Client: The target is a DUF3263 domain-containing protein from Actinomycetes, possibly just one domain of it: MPCQDELSAEERAILEVETSWWTIAATKERAIEQRLGISTTRYYLLLSQLLDDERAWHYDPPLIGRLRDLRDQRLAERGSTVFPENSHIR

The starting binder is this nanobody: QVQLQESGGGLVQAGGSLRLSCAASGTTISLYVMGWYRQAPGKEREFVATINDRGETRYADSVKGRFTISRDNAKNTVYLQMNSLKPEDTAVYYCAVHRQVLGPETYWGQGTQVTVSS

Backbone model:
Amino acid sequence: MPCQDELSAEERAILEVETSWWTIAATKERAIEQRLGISTTRYYLLLSQLLDDERAWHYDPPLIGRLRDLRDQRLAERGSTVFPENSHIR
Amino acid sequence: QVQLQESGGGLVQAGGSLRLSCAASGTTISLYVMGWYRQAPGKEREFVATINDRGETRYADSVKGRFTISRDNAKNTVYLQMNSLKPEDTAVYYCAVHRQVLGPETYWGQGTQVTVSS
Repeated sequence: MPCQDELSAEERAILEVETSWWTIAATKERAIEQRLGISTTRYYLLLSQLLDDERAWHYDPPLIGRLRDLRDQRLAERGSTVFPENSHIR
Repeated sequence: QVQLQESGGGLVQAGGSLRLSCAASGTTISLYVMGWYRQAPGKEREFVATINDRGETRYADSVKGRFTISRDNAKNTVYLQMNSLKPEDTAVYYCAVHRQVLGPETYWGQGTQVTVSS
């Protein structure tokens, strides 16, 4: 299966942005535009799919492992406390 | 919650030096790309320097050789050493942490004023 054996050029570019976007542009959002020419909404959708993709893990296990850990940490933060409680009340 | 506090700005003569500090709370800076940005009156905010989770650095061309970004992970603090300052470096300097994994999520400090007199 071609998709099981190899990441597309777009998928590899997403991982390049994740490892080195600051070499491309001053902000990550500009780096996404310059390297990929896609919206930030589409970028993060594709990234989220890549983080759970066995092909991406095979391609760069340390990167994917680290990104999965960061994602899981951020989801736990959002799930437990989305906004500061009582910052406006009492 | 993530908070960034810049300090170390002030008035300095051209040719002088300043060291800016950015103390972070609510996040571990060594996991992310940290950056310094600046905004002069009437201009857009511009990139100055970044340092990534592996310690690799990048600089705007206008500051290369004069500015150095560094960090102290034990103090959860990032620094900008500014040498050979020029009047053109006059700006409010902002620290930022780029936490973009699930979506756009950059946190900014409130800024510290740097004024370089000729």

What is the site like?

Consultant: It is mostly helical. One part includes target W21, W22 and the loop residues A26 and T27; another includes Y44 and the arginine-rich stretch from R66 to R78. Numbering is sequential along each chain, with no antibody scheme. All structures and binding outcomes here are computed, not measured. Each step edits the reference, meaning the best design so far.

Client: Does N52M/G103F/E105G improve binding over the starting design?

Consultant: No, predicted binding declines. Binder N52 in CDR2 rests against target W22, while in CDR3, G103 grazes target Y44 and E105 forms salt bridges with target R74 and R78. Glycine cannot make those bridges, but the variant has no reliable placement, so the cause is uncertain.

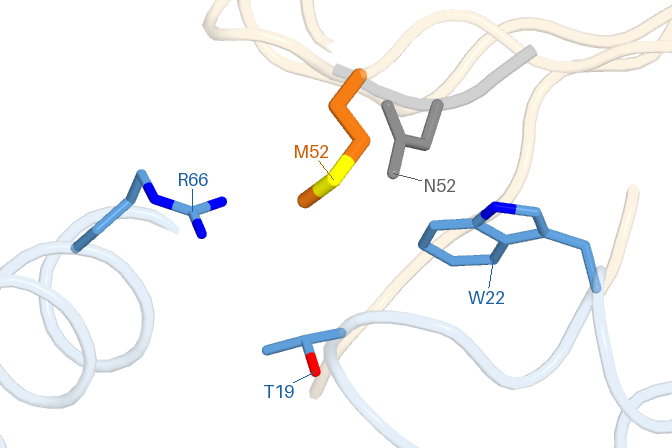
N52M near target T19, W22 and R66, with the old side chain gray, the new one orange and target residues blue. Dashes in these pictures mark polar contacts in a single prediction; only those that persist from model to model count as bonds in the text.

Client: R54K/R58M binds about as well as the reference. True or false?

Consultant: True, as predicted. In CDR2, R54 only brushes target T19, and lysine finds no lasting contact. M58 gives up arginine's hydrogen bond to the target W22 backbone but lies against S20 and W22. The binder shifts, losing its hydrogen bond to target A26 and gaining a salt bridge from its E44 to target R30. The changes may offset each other, and the reference stays.

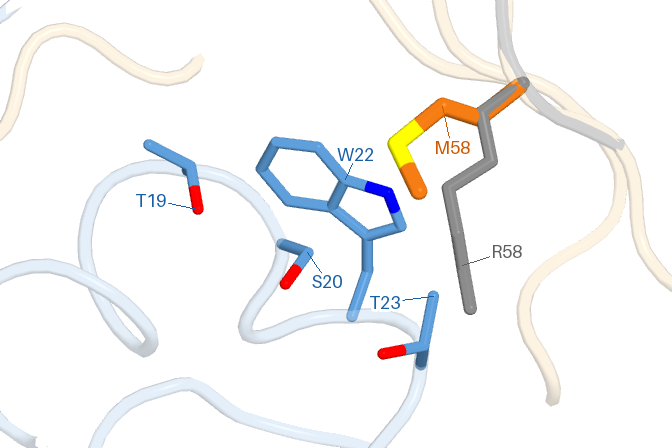
R58M near target T19, S20, W22 and T23, with the old binder laid onto the new pose.

Client: Is R99N/P104M a gain in affinity?

Consultant: No, it reduces predicted affinity. In CDR3, R99 lies along target R74 and pairs with E77, while P104 sits against target Y44. Asparagine lacks the charge and methionine the rigid ring. Either could matter, but the variant's position is too uncertain to tell.

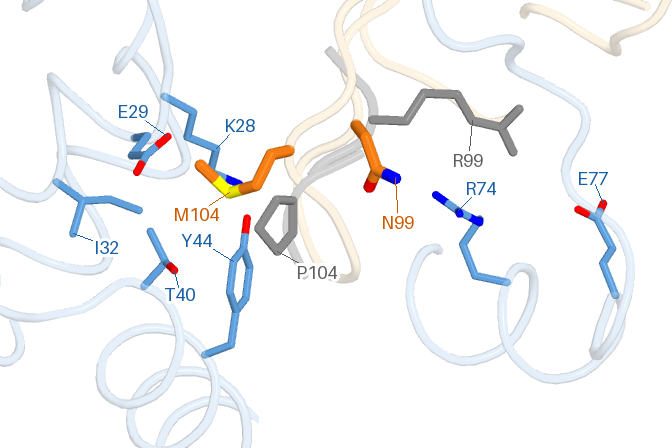
R99N/P104M near target K28, E29, Y44, R74 and E77.

Client: What affinity change is expected for G103E?

Consultant: None to speak of. Glycine hardly reaches target Y44, whereas glutamate forms a salt bridge with target R74. However, binder R99 loses its side-chain packing against R74, and binder Y37 its hydrogen bond to target A26. The new bridge seems only to cover those losses, so the reference stays.

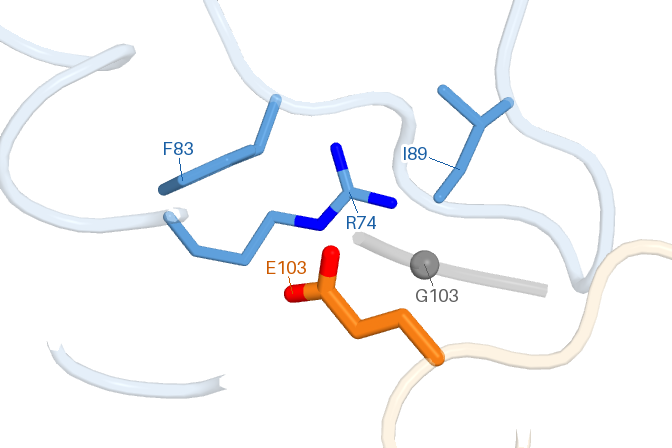
G103E near target R74, F83 and I89, with the old binder laid onto the new pose.

Client: Would swapping the reference for V101Y improve our hit?

Consultant: No, it is a predicted setback. V101 in CDR3 nestles against target L70 and R71. With tyrosine, no dependable complex emerges, possibly because the ring needs more room than valine.

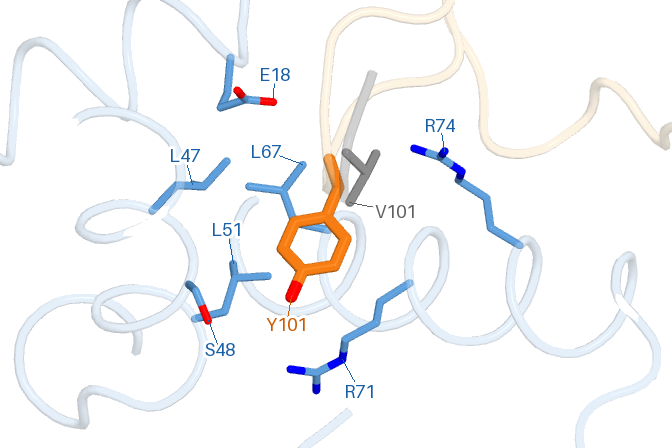
V101Y near target E18, L47, L67, R71 and R74.

Client: Does I29V/D53W lose affinity?

Consultant: No, it gains greatly in predicted affinity and becomes the reference. Binder position 29 in CDR1 has no stable target contact either way. In CDR2, D53 only skims target R66, whereas tryptophan lies against both W22 and R66, although binder Q100 loses its hydrogen bond to target E29. A broad aromatic ring suits tryptophan and arginine neighbours, making W53 the likelier contributor, but the edits are not separated.

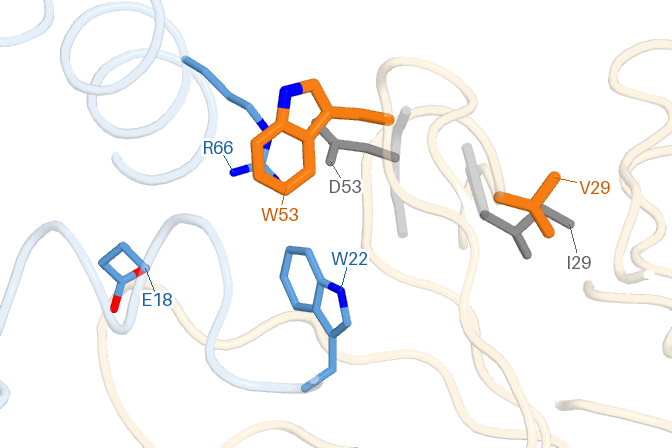
I29V/D53W, with target E18, W22 and R66.

Client: Compared with that reference, does V101W improve binding?

Consultant: No, predicted binding declines sharply. Valine's fit against target L70 and R71 gives way to a complex that cannot be placed with confidence. Together with tyrosine, this suggests too little space for an aromatic ring.

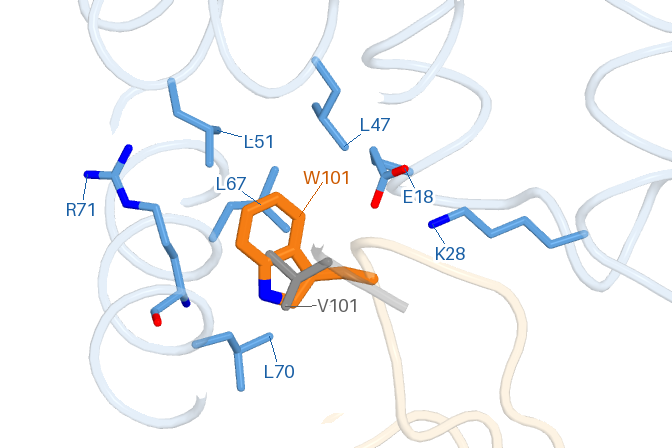
V101W near target L47, L51, L67, L70 and R71.

Client: V33D and the reference bind about equally. True or false?

Consultant: False; it is predicted to bind worse. Position 33 in CDR1 still touches target W22, but binder W53 loses contact with that ring, and binder Y37 loses its hydrogen bond to target A26. A charged carboxylate probably suits this nonpolar spot less well than valine.

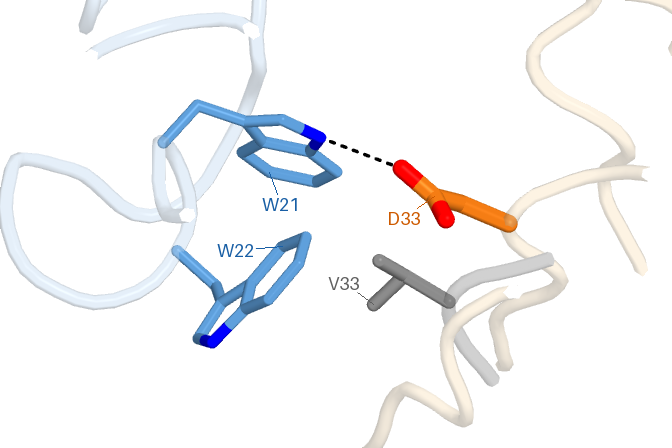
V33D near target W21 and W22.

Client: Does R99G/V101I raise affinity?

Consultant: No, it greatly reduces predicted affinity, leaving no trustworthy arrangement. Glycine removes the side chain that pairs with target E77, and isoleucine adds bulk beside target L70 and R71. Isoleucine cannot be judged separately here.

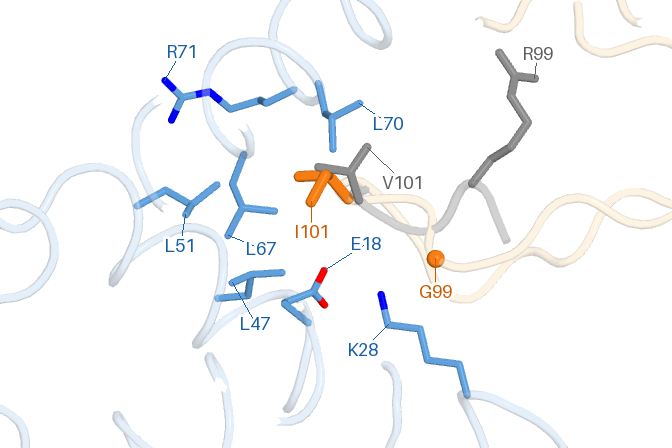
R99G/V101I, with target L47, L51, L67, L70 and R71.

Client: What change is expected from Y32R?

Consultant: A large predicted decrease in affinity. Y32 in CDR1 leans on target L70, and the variant finds no convincing position. Arginine replaces the ring with a positive charge near target R66 and R74, so lost packing and repulsion are both plausible.

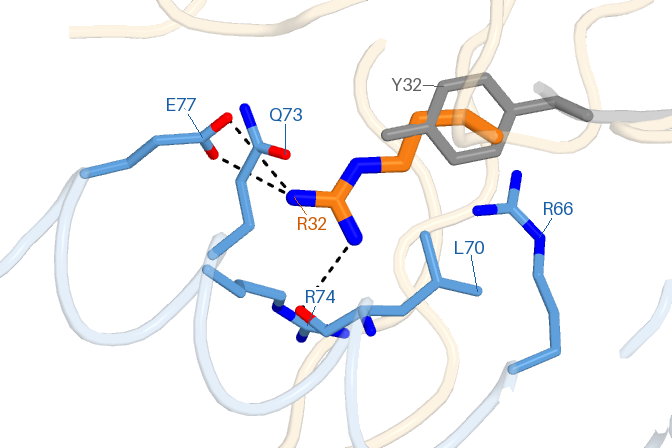
Y32R near target R66, L70, Q73, R74 and E77.

Client: Would moving to T50S improve our hit?

Consultant: Yes, it is a predicted improvement and becomes the reference. T50 in CDR2 touches and hydrogen-bonds to target W22, while serine scarcely reaches it. Elsewhere, binder Q100 regains its hydrogen bond to target E29. Dropping a methyl group may let the interface settle, though the local contacts do not explain the gain.

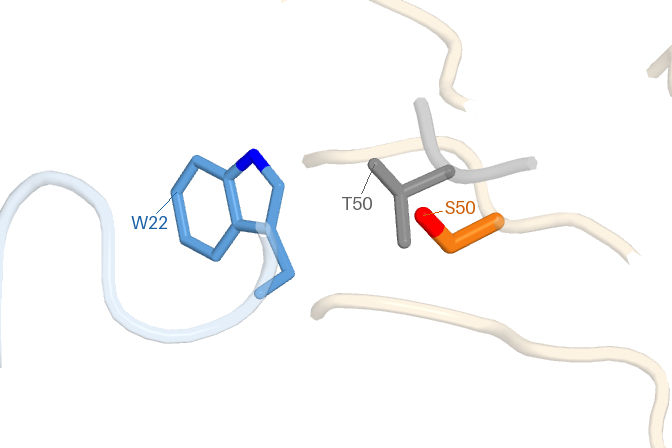
T50S beside target W22.

Client: Is affinity lost with H98R/R99F/E105R?

Consultant: Yes, predicted affinity falls steeply, and the binding geometry is unresolved. These CDR3 edits replace the histidine against target W21, remove the partner of target E77, and reverse the charge facing target R74 and R78. Repulsion is plausible, but no single edit can be blamed.

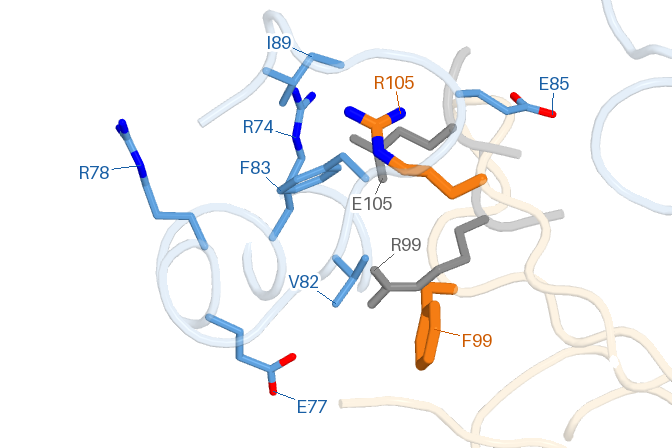
R99F and E105R near target R74, E77 and R78.

Client: Does R58N/H98D/Q100S bind better than the reference?

Consultant: Yes, predicted binding improves, and all three edits carry forward. N58 keeps the hydrogen bond to the target W22 backbone but loses arginine's packing against W22 and T23. D98 still touches target W21. S100 keeps its backbone hydrogen bond to target K28 and contact with Y44, but drops the bond to E29. Binder L31 also leaves target L70, and binder E105 loses its bridge to target R78. These contacts do not account for the gain.

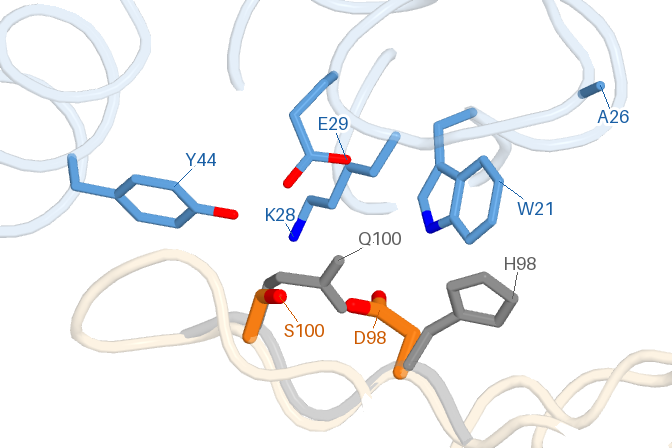
H98D and Q100S near target W21, A26, K28, E29 and Y44.

Client: W53Q/D98W binds about equally to this reference. True or false?

Consultant: False; predicted binding is weaker. W98 reaches target T27 as well as W21, but Q53 keeps only faint contact with target W22 and R66. Binder L31 trades its backbone hydrogen bond to target R66 for contact with L70. Losing the ring at 53 may outweigh the added contacts, though W98 could also be at fault.

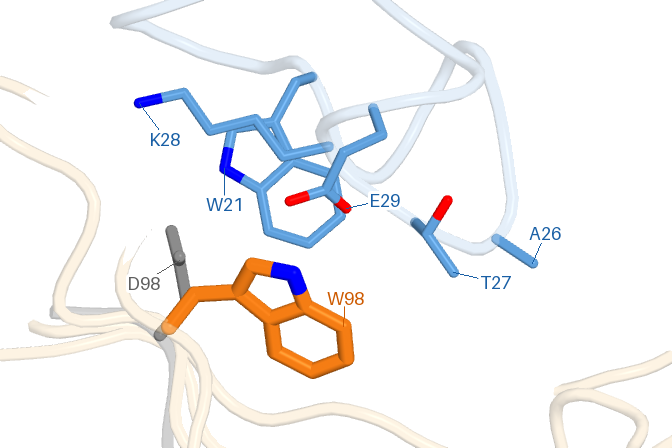
D98W near target W21, A26, T27, K28 and E29.

Client: Is R99Y an affinity-gaining edit?

Consultant: No, it greatly reduces predicted affinity. Tyrosine still lies against target R74 and removes the clash of like charges there, but it loses the salt bridge to target E77. Binder Y32 switches its hydrogen bond from target R74 to Q73, and binder E105 regains its bridge to target R78. This single edit suggests that pairing with E77 is worth more than relieving the repulsion.

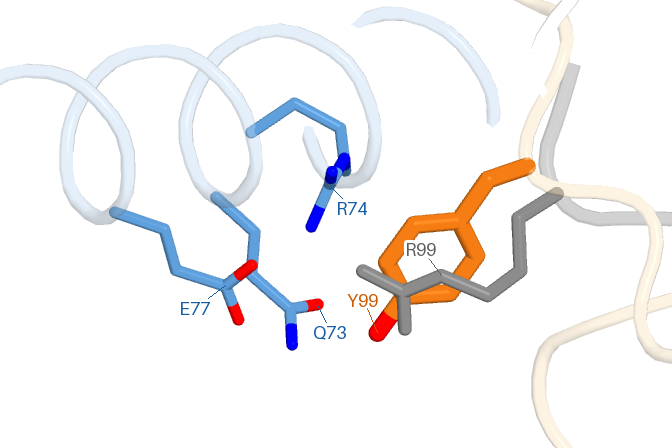
R99Y near target Q73, R74 and E77.

Client: What affinity change is expected for W53D/R99D?

Consultant: A large decrease, with no credible model of the complex. The binder loses the ring against target W22 and R66 and puts a negative charge near target E77. Both fit earlier patterns, but their shares are unknown.

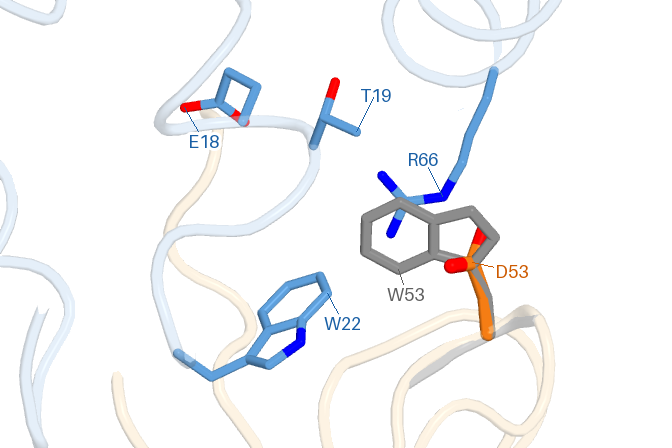
W53D near target E18, T19, W22 and R66, with the variant laid onto the earlier design's pose.

Client: Would adopting D98F improve our hit?

Consultant: Yes, it is a predicted improvement and becomes the reference. Aspartate touches target W21, while phenylalanine reaches both W21 and T27, probably offering a better nonpolar match. W98 makes the same contacts, which hints that W53Q is the costly edit in that earlier pair, although the two rings differ in size.

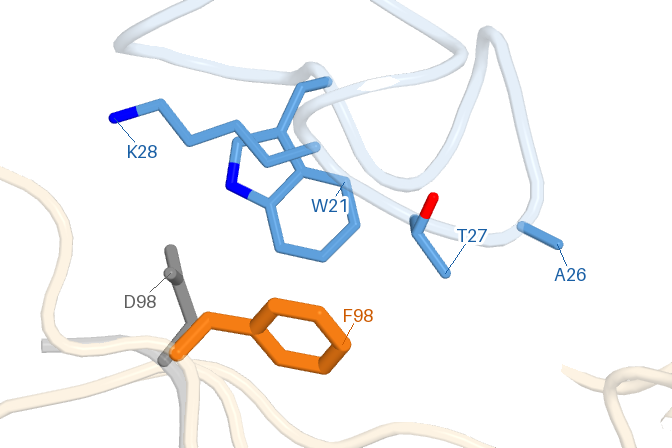
D98F near target W21, A26, T27 and K28.

Client: Which design is best overall?

Consultant: That one, carrying I29V/T50S/D53W/R58N/H98F/Q100S relative to the start. It is predicted to bind far better, with a confidently modelled interface: QVQLQESGGGLVQAGGSLRLSCAASGTTVSLYVMGWYRQAPGKEREFVASINWRGETNYADSVKGRFTISRDNAKNTVYLQMNSLKPEDTAVYYCAVFRSVLGPETYWGQGTQVTVSS

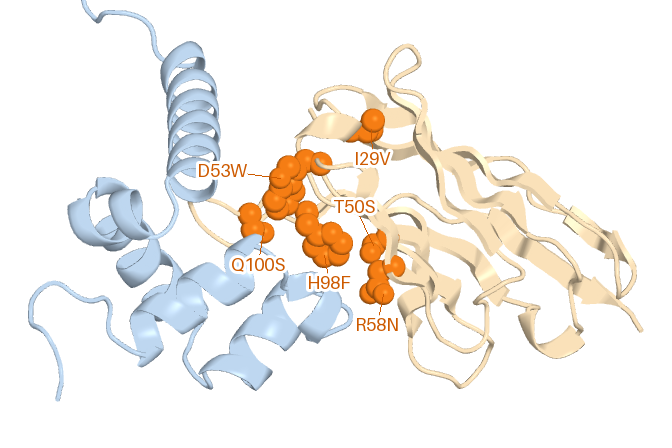
The whole final complex, with the target pale blue, the binder pale orange and side chains that differ from the start as orange spheres.

Client: So what does this target want from a binder?

Consultant: The predictions favor nonpolar cover around target W21 and W22: valine at binder position 33, phenylalanine at 98, and probably tryptophan at 53, which also reaches target R66. Serine is favored over threonine at 50. Binder Y37, N58 and S100 supply hydrogen bonds to target A26, W22 and K28 respectively, though their individual value is untested.

Along the target's arginine-rich helix, they favor binder Y32 and a compact V101 against target L70, and binder R99 paired with target E77. Binder L102 lies against target R71 and L75, P104 against target Y44, and E105 pairs with target R74; none of these is changed alone.

They disfavor aromatic rings at binder position 101, aspartate at 33, arginine at 32, and replacing R99, since every variant lacking it fares worse. An extra salt bridge, as with G103E, need not improve predicted binding when other contacts give way.